Student: The target is a bacterial FHA domain-containing protein, with this sequence: MEIIAYVRSVNGVEIEVAAERWAHVVEAHDYMSGNLDMVLETVAEPDFVARGRRGELLAVRLFEKTNISRKHCVVVYREEEKRGFVITAFMTSRADKIRRRGIVWERKN

The starting binder is a nanobody: QVQLQESGGGLVQAGGSLRLSCAVSGITFSEASMYWYRQAPGKQRELVAIITNSGLSFYADSAKGRFTISRDNTKNTVYLQMDNLKPEDTAVYYCNAKILGSSYWGQGTQVTVSS

Modelled complex:
């Protein structure tokens, strides 16, 4: 499996972005094409991280300007013991709904 | 008209260093995320490093610990410092700017590392 990028999460875990998962992100959310940097920045320095239903994590970061408009980027990823991987990513105007899932990490000040 | 002009490539012996530069015009450089890619003969183009418009840097595994990406927004220029070069680093290196969903490419600069 080809890994196109690595990023360290807020928990210090190395998160892999596989080429196949990136292709899935772009296929499912075509506006994400060309926005790998946004995905990496969101995992590295989110505004907050929420818990998913099945043990995944949702890193969320506001971007004042995007190819669409002012949006939050959401990266869904999983942490295993020493490594993790990106599952999917998308933009949303409804980050408040994600926040209500239960915050496990939040940027201070 | 958007222009990306790479420079600083050349022939170097293994263990040596090179500094690549990419001068950018025609876009708001401070809003762009800057990428370095490389492509060796017969291989697919691969990511080397990214520096975001907020100044965060990310590296491919092959570049970690040896390469450093940086930017100077006053000169509209991104740099790739390449240290401890290996023959496997031989490739054409491309500068790429991404801004608001658009992507712009330079023409590339050849780096050749001899043993």
């Amino acid at each position: 499996m080809e890994i196109i990028a690595y990023v360290r999460s807020v928990n210090g875990v190395e998160i892999e972005v596989a080429a196949e998962r990136w292709a899935h992100v772009v296929e499912a959310h075509d506006y994400m094409s060309g926005n790998l940097d946004m995905v990496l920045e969101t995992v590295a320095e989110p505004d907050f991280v929420a818990r998913g239903r099945r043990g995944e994590l949702l890193a969320v970061r506001l971007f004042e300007k995007t190819n669409i408009s002012r949006k939050h980027c959401v990266v869904v990823y999983r942490e295993e013991e020493k490594r993790g991987f990106v599952i999917t990513a998308f933009m949303t105007s409804r980050a408040d709904k994600i926040r209500r899932r239960g915050i496990v990490w939040e940027r201070k000040n | 008209q958007v222009q990306l002009q790479e420079s600083g490539g050349g022939l170097v012996q293994a263990g040596g260093s090179l500094r690549l530069s990419c001068a950018v015009s025609g876009i708001t450089f401070s809003e762009a995320s800057m990428y370095w890619y490389r492509q060796a003969p017969g291989k697919q183009r691969e990511l080397v490093a990214i520096i975001t418009n907020s100044g965060l840097s990310f590296y491919a595994d092959s570049a970690k610990g040896r390469f450093t990406i940086s930017r100077d927004n006053t000169k509209n220029t991104v740099y790739l410092q390449m240290d401890n070069l290996k023959p496997e680093d031989t490739a054409v290196y491309y500068c790429n700017a991404k801004i608001l969903g658009s992507s712009y490419w330079g023409q590339g600069t050849q780096v050749t590392v001899s043993s």

Where do they meet?

Tutor: Numbering each chain sequentially, the site includes a target helix carrying Asp37, Leu40, Glu41 and Ala44, with Glu45 just beyond. Beside it are strand residues Tyr6, Val7 and Glu14, and loop residues Gly34, Lys65 and Thr66. The nanobody's CDR1 meets Asp37 and Lys65, CDR2 lies around Glu41, CDR3 reaches the loops, and the framework touches Tyr6 and Glu14. All structures and outcomes here are model predictions, untested by experiment. Each mutant is compared with the reference, the best design so far.

Student: Does Ser33Thr, in the nanobody's CDR1, hold the target more firmly than the starting design?

Tutor: No, less firmly, by prediction. Threonine keeps serine's hydrogen bond and packing with target Asp37, but binder Tyr35 loses its bond to the Asp37 backbone. Binder Lys98 gains polar contacts, apparently without compensating. The extra methyl may crowd this spot.

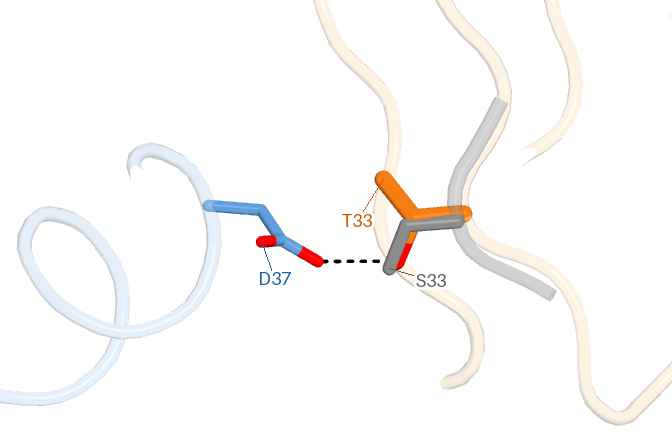
Ser33Thr beside target Asp37, with the old side chain gray, the new one orange and target residues blue. The close-ups each come from a single predicted structure, whose polar contacts are dashed; the text follows the consensus of the predictions, so the two can differ.

Student: Verdict on Ser33Ala?

Tutor: Beneficial in the model, so it becomes the reference. Alanine gives up the hydrogen bond but still rests against target Asp37, and binder Ile50 now packs there too. A close fit seems to matter more than the hydroxyl.

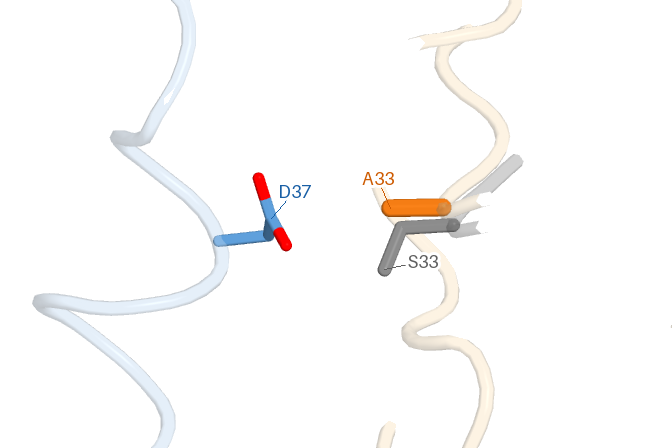
Ser33Ala beside target Asp37.

Student: What does Ser54Arg in CDR2 do to binding?

Tutor: Improvement, as predicted, and it is carried forward. Serine hydrogen-bonds to target Glu41, whereas arginine forms salt bridges with both Glu41 and Glu45. Pairing with these acids probably outweighs the nearby positive charge of target Arg61.

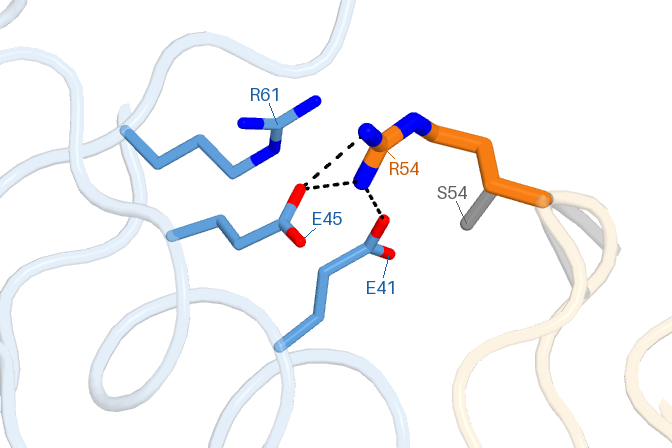
Ser54Arg with target Glu41, Glu45 and Arg61.

Student: Could Thr52Phe, also in CDR2, weaken the interaction?

Tutor: Yes, it likely weakens it greatly. Threonine packs against target Glu41, while the mutant yields no reliable bound structure. An aromatic ring may be too large to fit against the helix.

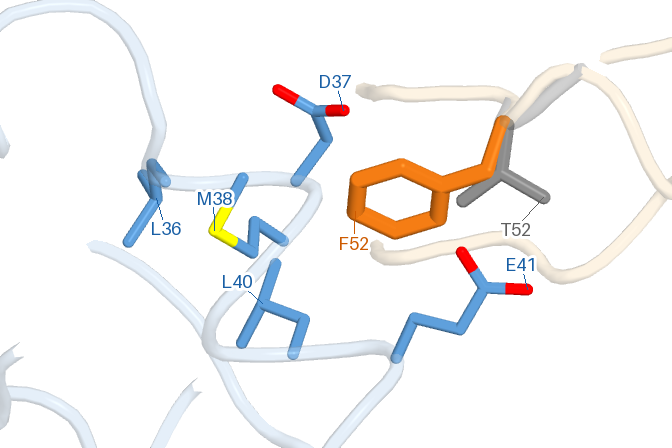
Thr52Phe laid onto the earlier design's pose, with target Asp37, Leu40 and Glu41.

Student: I'm curious whether Leu56His grips more firmly than the reference.

Tutor: No, the predicted grip is looser. Like leucine, this CDR2 histidine lies against target Glu41 and Glu45, and it adds a hydrogen bond to Glu41. However, binder Arg54 loses its salt bridge to Glu45, which may cost more than the new contacts return.

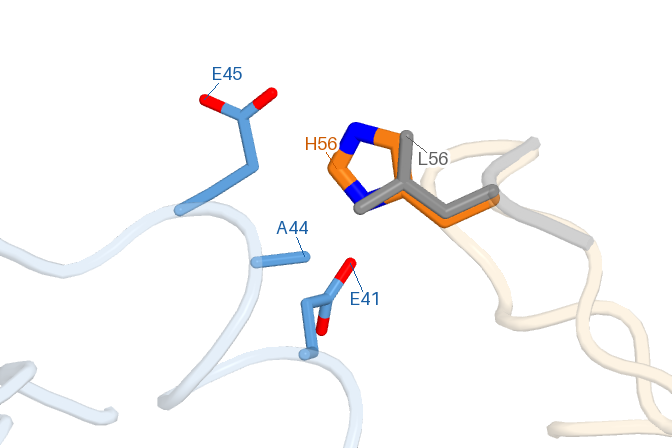
Leu56His with target Glu41, Ala44 and Glu45.

Student: Your verdict on Phe58Trp?

Tutor: Strongly detrimental, the model says. This CDR2 phenylalanine sits on a hydrophobic patch formed by target Val7, Leu40 and Ala44. With tryptophan, the complex cannot be placed with confidence, suggesting that the patch has no room for the larger ring system.

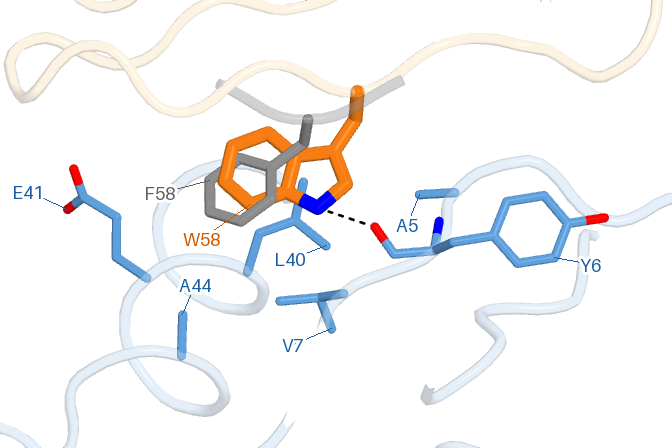
Phe58Trp with target Val7, Leu40 and Ala44.

Student: Sum up the effect of Arg54Tyr.

Tutor: Decline, and a steep one in the predictions. Tyrosine merely packs against target Glu41, forfeiting the salt bridges to Glu41 and Glu45, and binder Ile50 leaves Asp37. A neutral ring seems a poor partner for these acids.

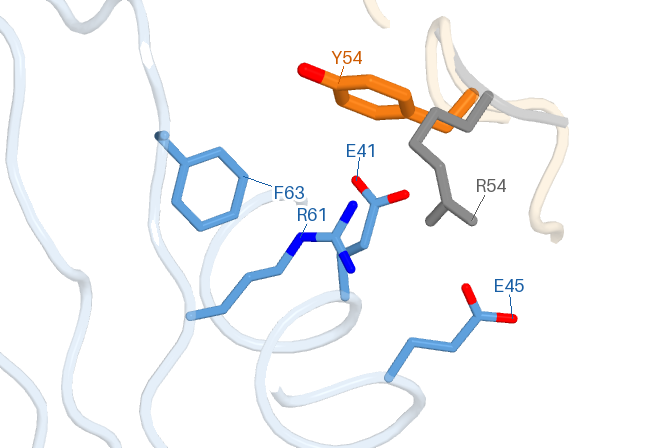
Arg54Tyr with target Glu41, Glu45, Arg61 and Phe63.

Student: Might Tyr59Arg, in CDR2, weaken binding?

Tutor: Unlikely; it should strengthen it, and this mutant becomes the reference. Arginine preserves the backbone-to-backbone hydrogen bond with target Tyr6, adds packing against that residue, and forms a salt bridge with target Glu14. Binder Lys64 loses its own bridge to Glu14, so the gain may come from a better-placed charge plus the packing.

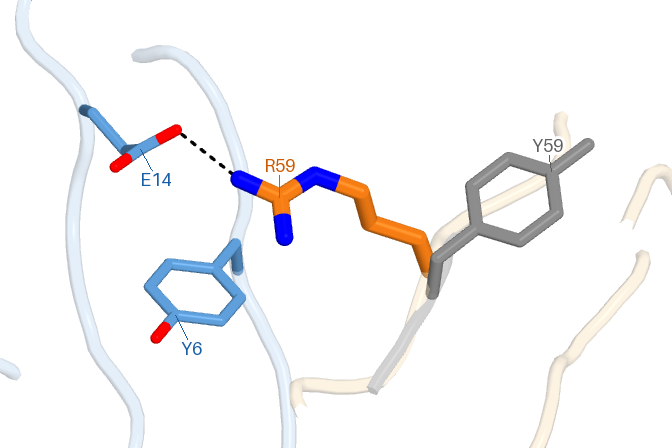
Tyr59Arg with target Tyr6 and Glu14.

Student: Is the target held more tightly with Gly101Leu in CDR3?

Tutor: No, less tightly, according to the model. Glycine only grazes target Asn67, whereas leucine packs against it, and binder Lys98 trades packing on Gly34 for hydrogen bonds to Gly34 and Asn35. These contacts don't explain the loss; perhaps the loop needs glycine's flexibility.

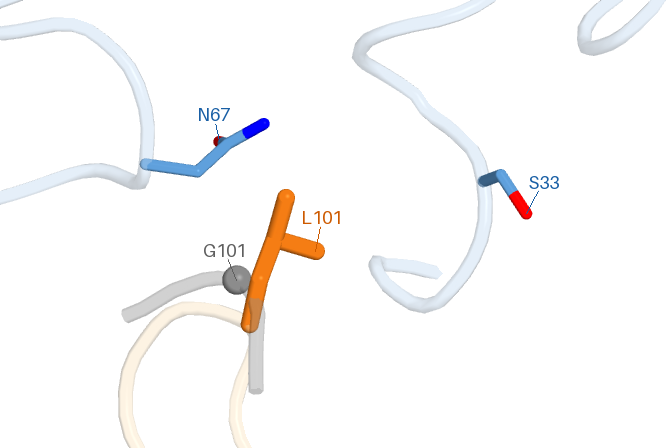
Gly101Leu with target Ser33 and Asn67.

Student: And the verdict on its neighbor, Leu100Glu?

Tutor: Detrimental, as computed. Leucine packs against target Lys65 and Thr66. Glutamate stays on Lys65 and forms a salt bridge with it, but loses Thr66. Binder Glu31 already pairs with that lysine, so another acid may be worth less than leucine's nonpolar contact.

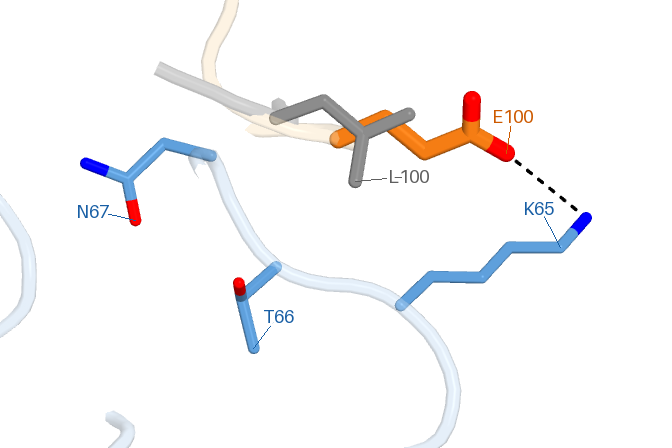
Leu100Glu with target Lys65, Thr66 and Asn67.

Student: What is the consequence of Ala33Arg, briefly?

Tutor: A large predicted decline. Alanine sits against target Asp37, and although arginine offers the opposite charge, no trustworthy binding arrangement emerges. Together with the threonine result, this suggests that space is the constraint here.

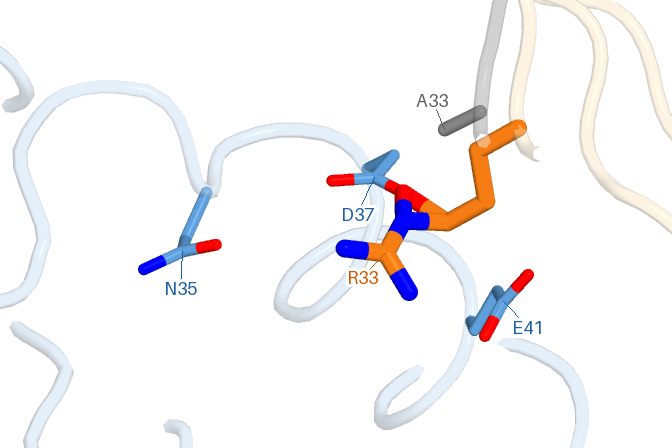
Ala33Arg with target Asn35, Asp37 and Glu41.

Student: Could Thr52Ile loosen the complex?

Tutor: Yes, it is expected to loosen it considerably. Isoleucine still touches target Glu41, but binder Leu56 and Phe58 lose their packing there, and Ile50 loses Asp37. As with phenylalanine, extra nonpolar bulk may keep CDR2 from settling onto the helix.

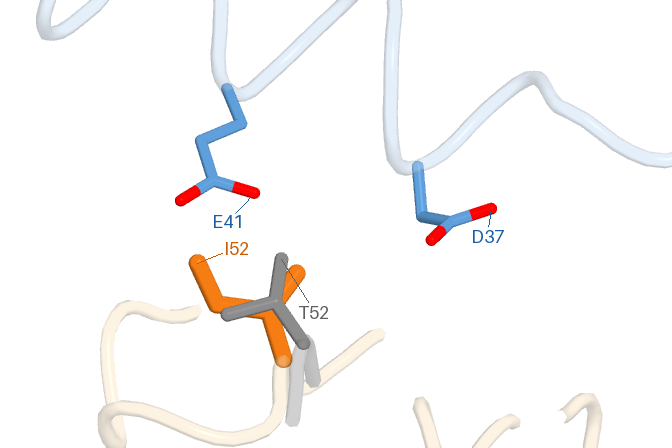
Thr52Ile with target Asp37 and Glu41.

Student: I'd like to know whether Tyr35Arg, in CDR1, binds more firmly than the reference.

Tutor: No, far less firmly in the prediction. Tyrosine packs against target Asp37 and hydrogen-bonds to its side chain and to the backbone of Leu36 and Asp37. Arginine instead makes a salt bridge with Asp37 and bonds to the Gly34 backbone, while binder Arg59 loses both Tyr6 and Glu14. That distant loss suggests the whole nanobody shifts.

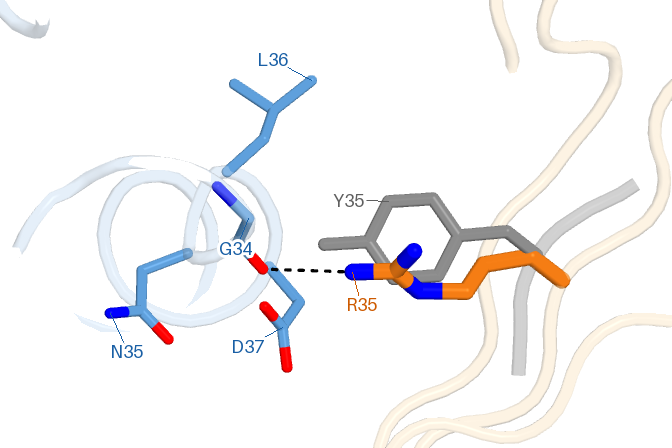
Tyr35Arg with target Gly34, Leu36 and Asp37.

Student: How do you judge Tyr35Leu?

Tutor: Severely detrimental, by the model's account, with no dependable docked structure. Leucine's side chain cannot make tyrosine's hydrogen bonds at target Leu36 and Asp37. Since polar arginine also fares badly, the ring's shape and the placement of its hydroxyl probably both matter.

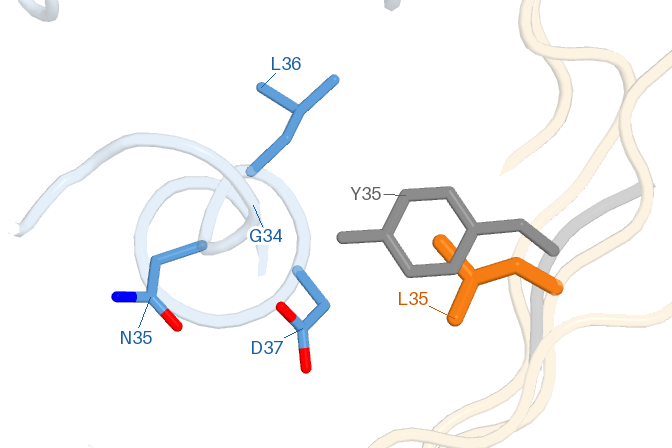
Tyr35Leu with target Gly34, Leu36 and Asp37.

Student: In short, what does Arg54Tyr do now that the reference carries Arg59?

Tutor: Again, a sharp decline is predicted. Tyrosine packs against target Glu41 and Phe63, but the salt bridges are gone. Binder Phe58 also loses Glu41, and Arg59 loses Tyr6. The added ring contact seems no substitute for charge pairing.

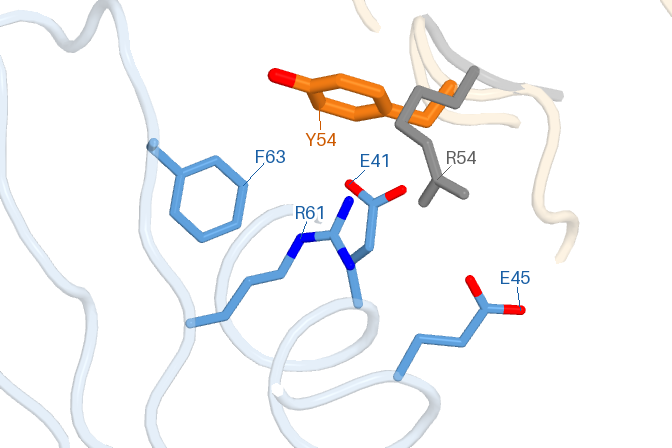
Arg54Tyr with target Glu41, Glu45, Arg61 and Phe63.

Student: Could Lys98Thr, in CDR3, weaken the interaction?

Tutor: Unlikely; it should stay similar, so the reference is unchanged. Threonine packs against target Gly34 as lysine does, though binder Thr52 loses its contact with Glu41. Lysine's charge and length appear to add little here.

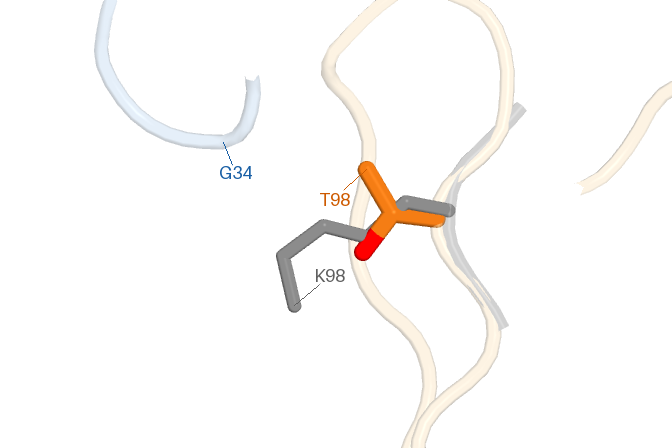
Lys98Thr beside target Gly34.

Student: Which design is best overall?

Tutor: Ser33Ala/Ser54Arg/Tyr59Arg, which has a confidently modelled interface and is predicted to bind far better than the starting design. Its sequence is: QVQLQESGGGLVQAGGSLRLSCAVSGITFSEAAMYWYRQAPGKQRELVAIITNRGLSFRADSAKGRFTISRDNTKNTVYLQMDNLKPEDTAVYYCNAKILGSSYWGQGTQVTVSS

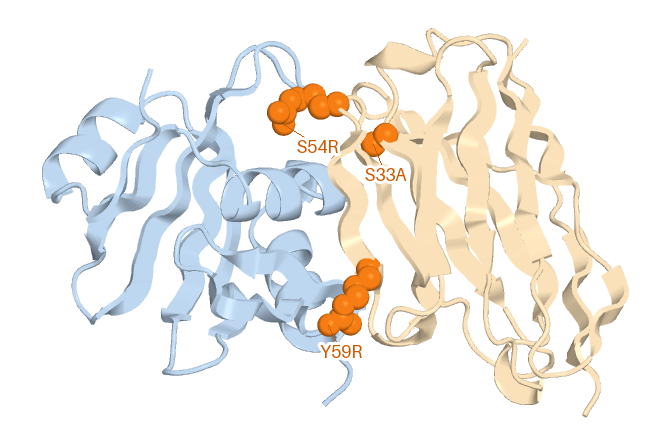
The whole final complex, with the target pale blue, the binder pale orange and the side chains that differ from the start as orange spheres.

Student: So what does this target want from a binder?

Tutor: The predictions favor a close fit along its helix, flanked by positive charges. At target Asp37, that means tiny Ala33 and hydrogen-bonding Tyr35 on the binder. Compact Thr52 and nonpolar Leu56 suit the surface around target Glu41, while Phe58 covers target Val7, Leu40 and Ala44. Arginine is favored at binder position 54, facing Glu41 and Glu45, and at 59, facing Tyr6 and Glu14. In CDR3, the models prefer Leu100 and Gly101, and accept lysine or threonine at 98.

They argue against extra bulk at binder positions 33, 52 and 58, against replacing Tyr35, and against tyrosine at 54. A new hydrogen bond or salt bridge is not enough in itself: at 35, 56 and 100, such gains come with lost contacts and weaker predicted binding.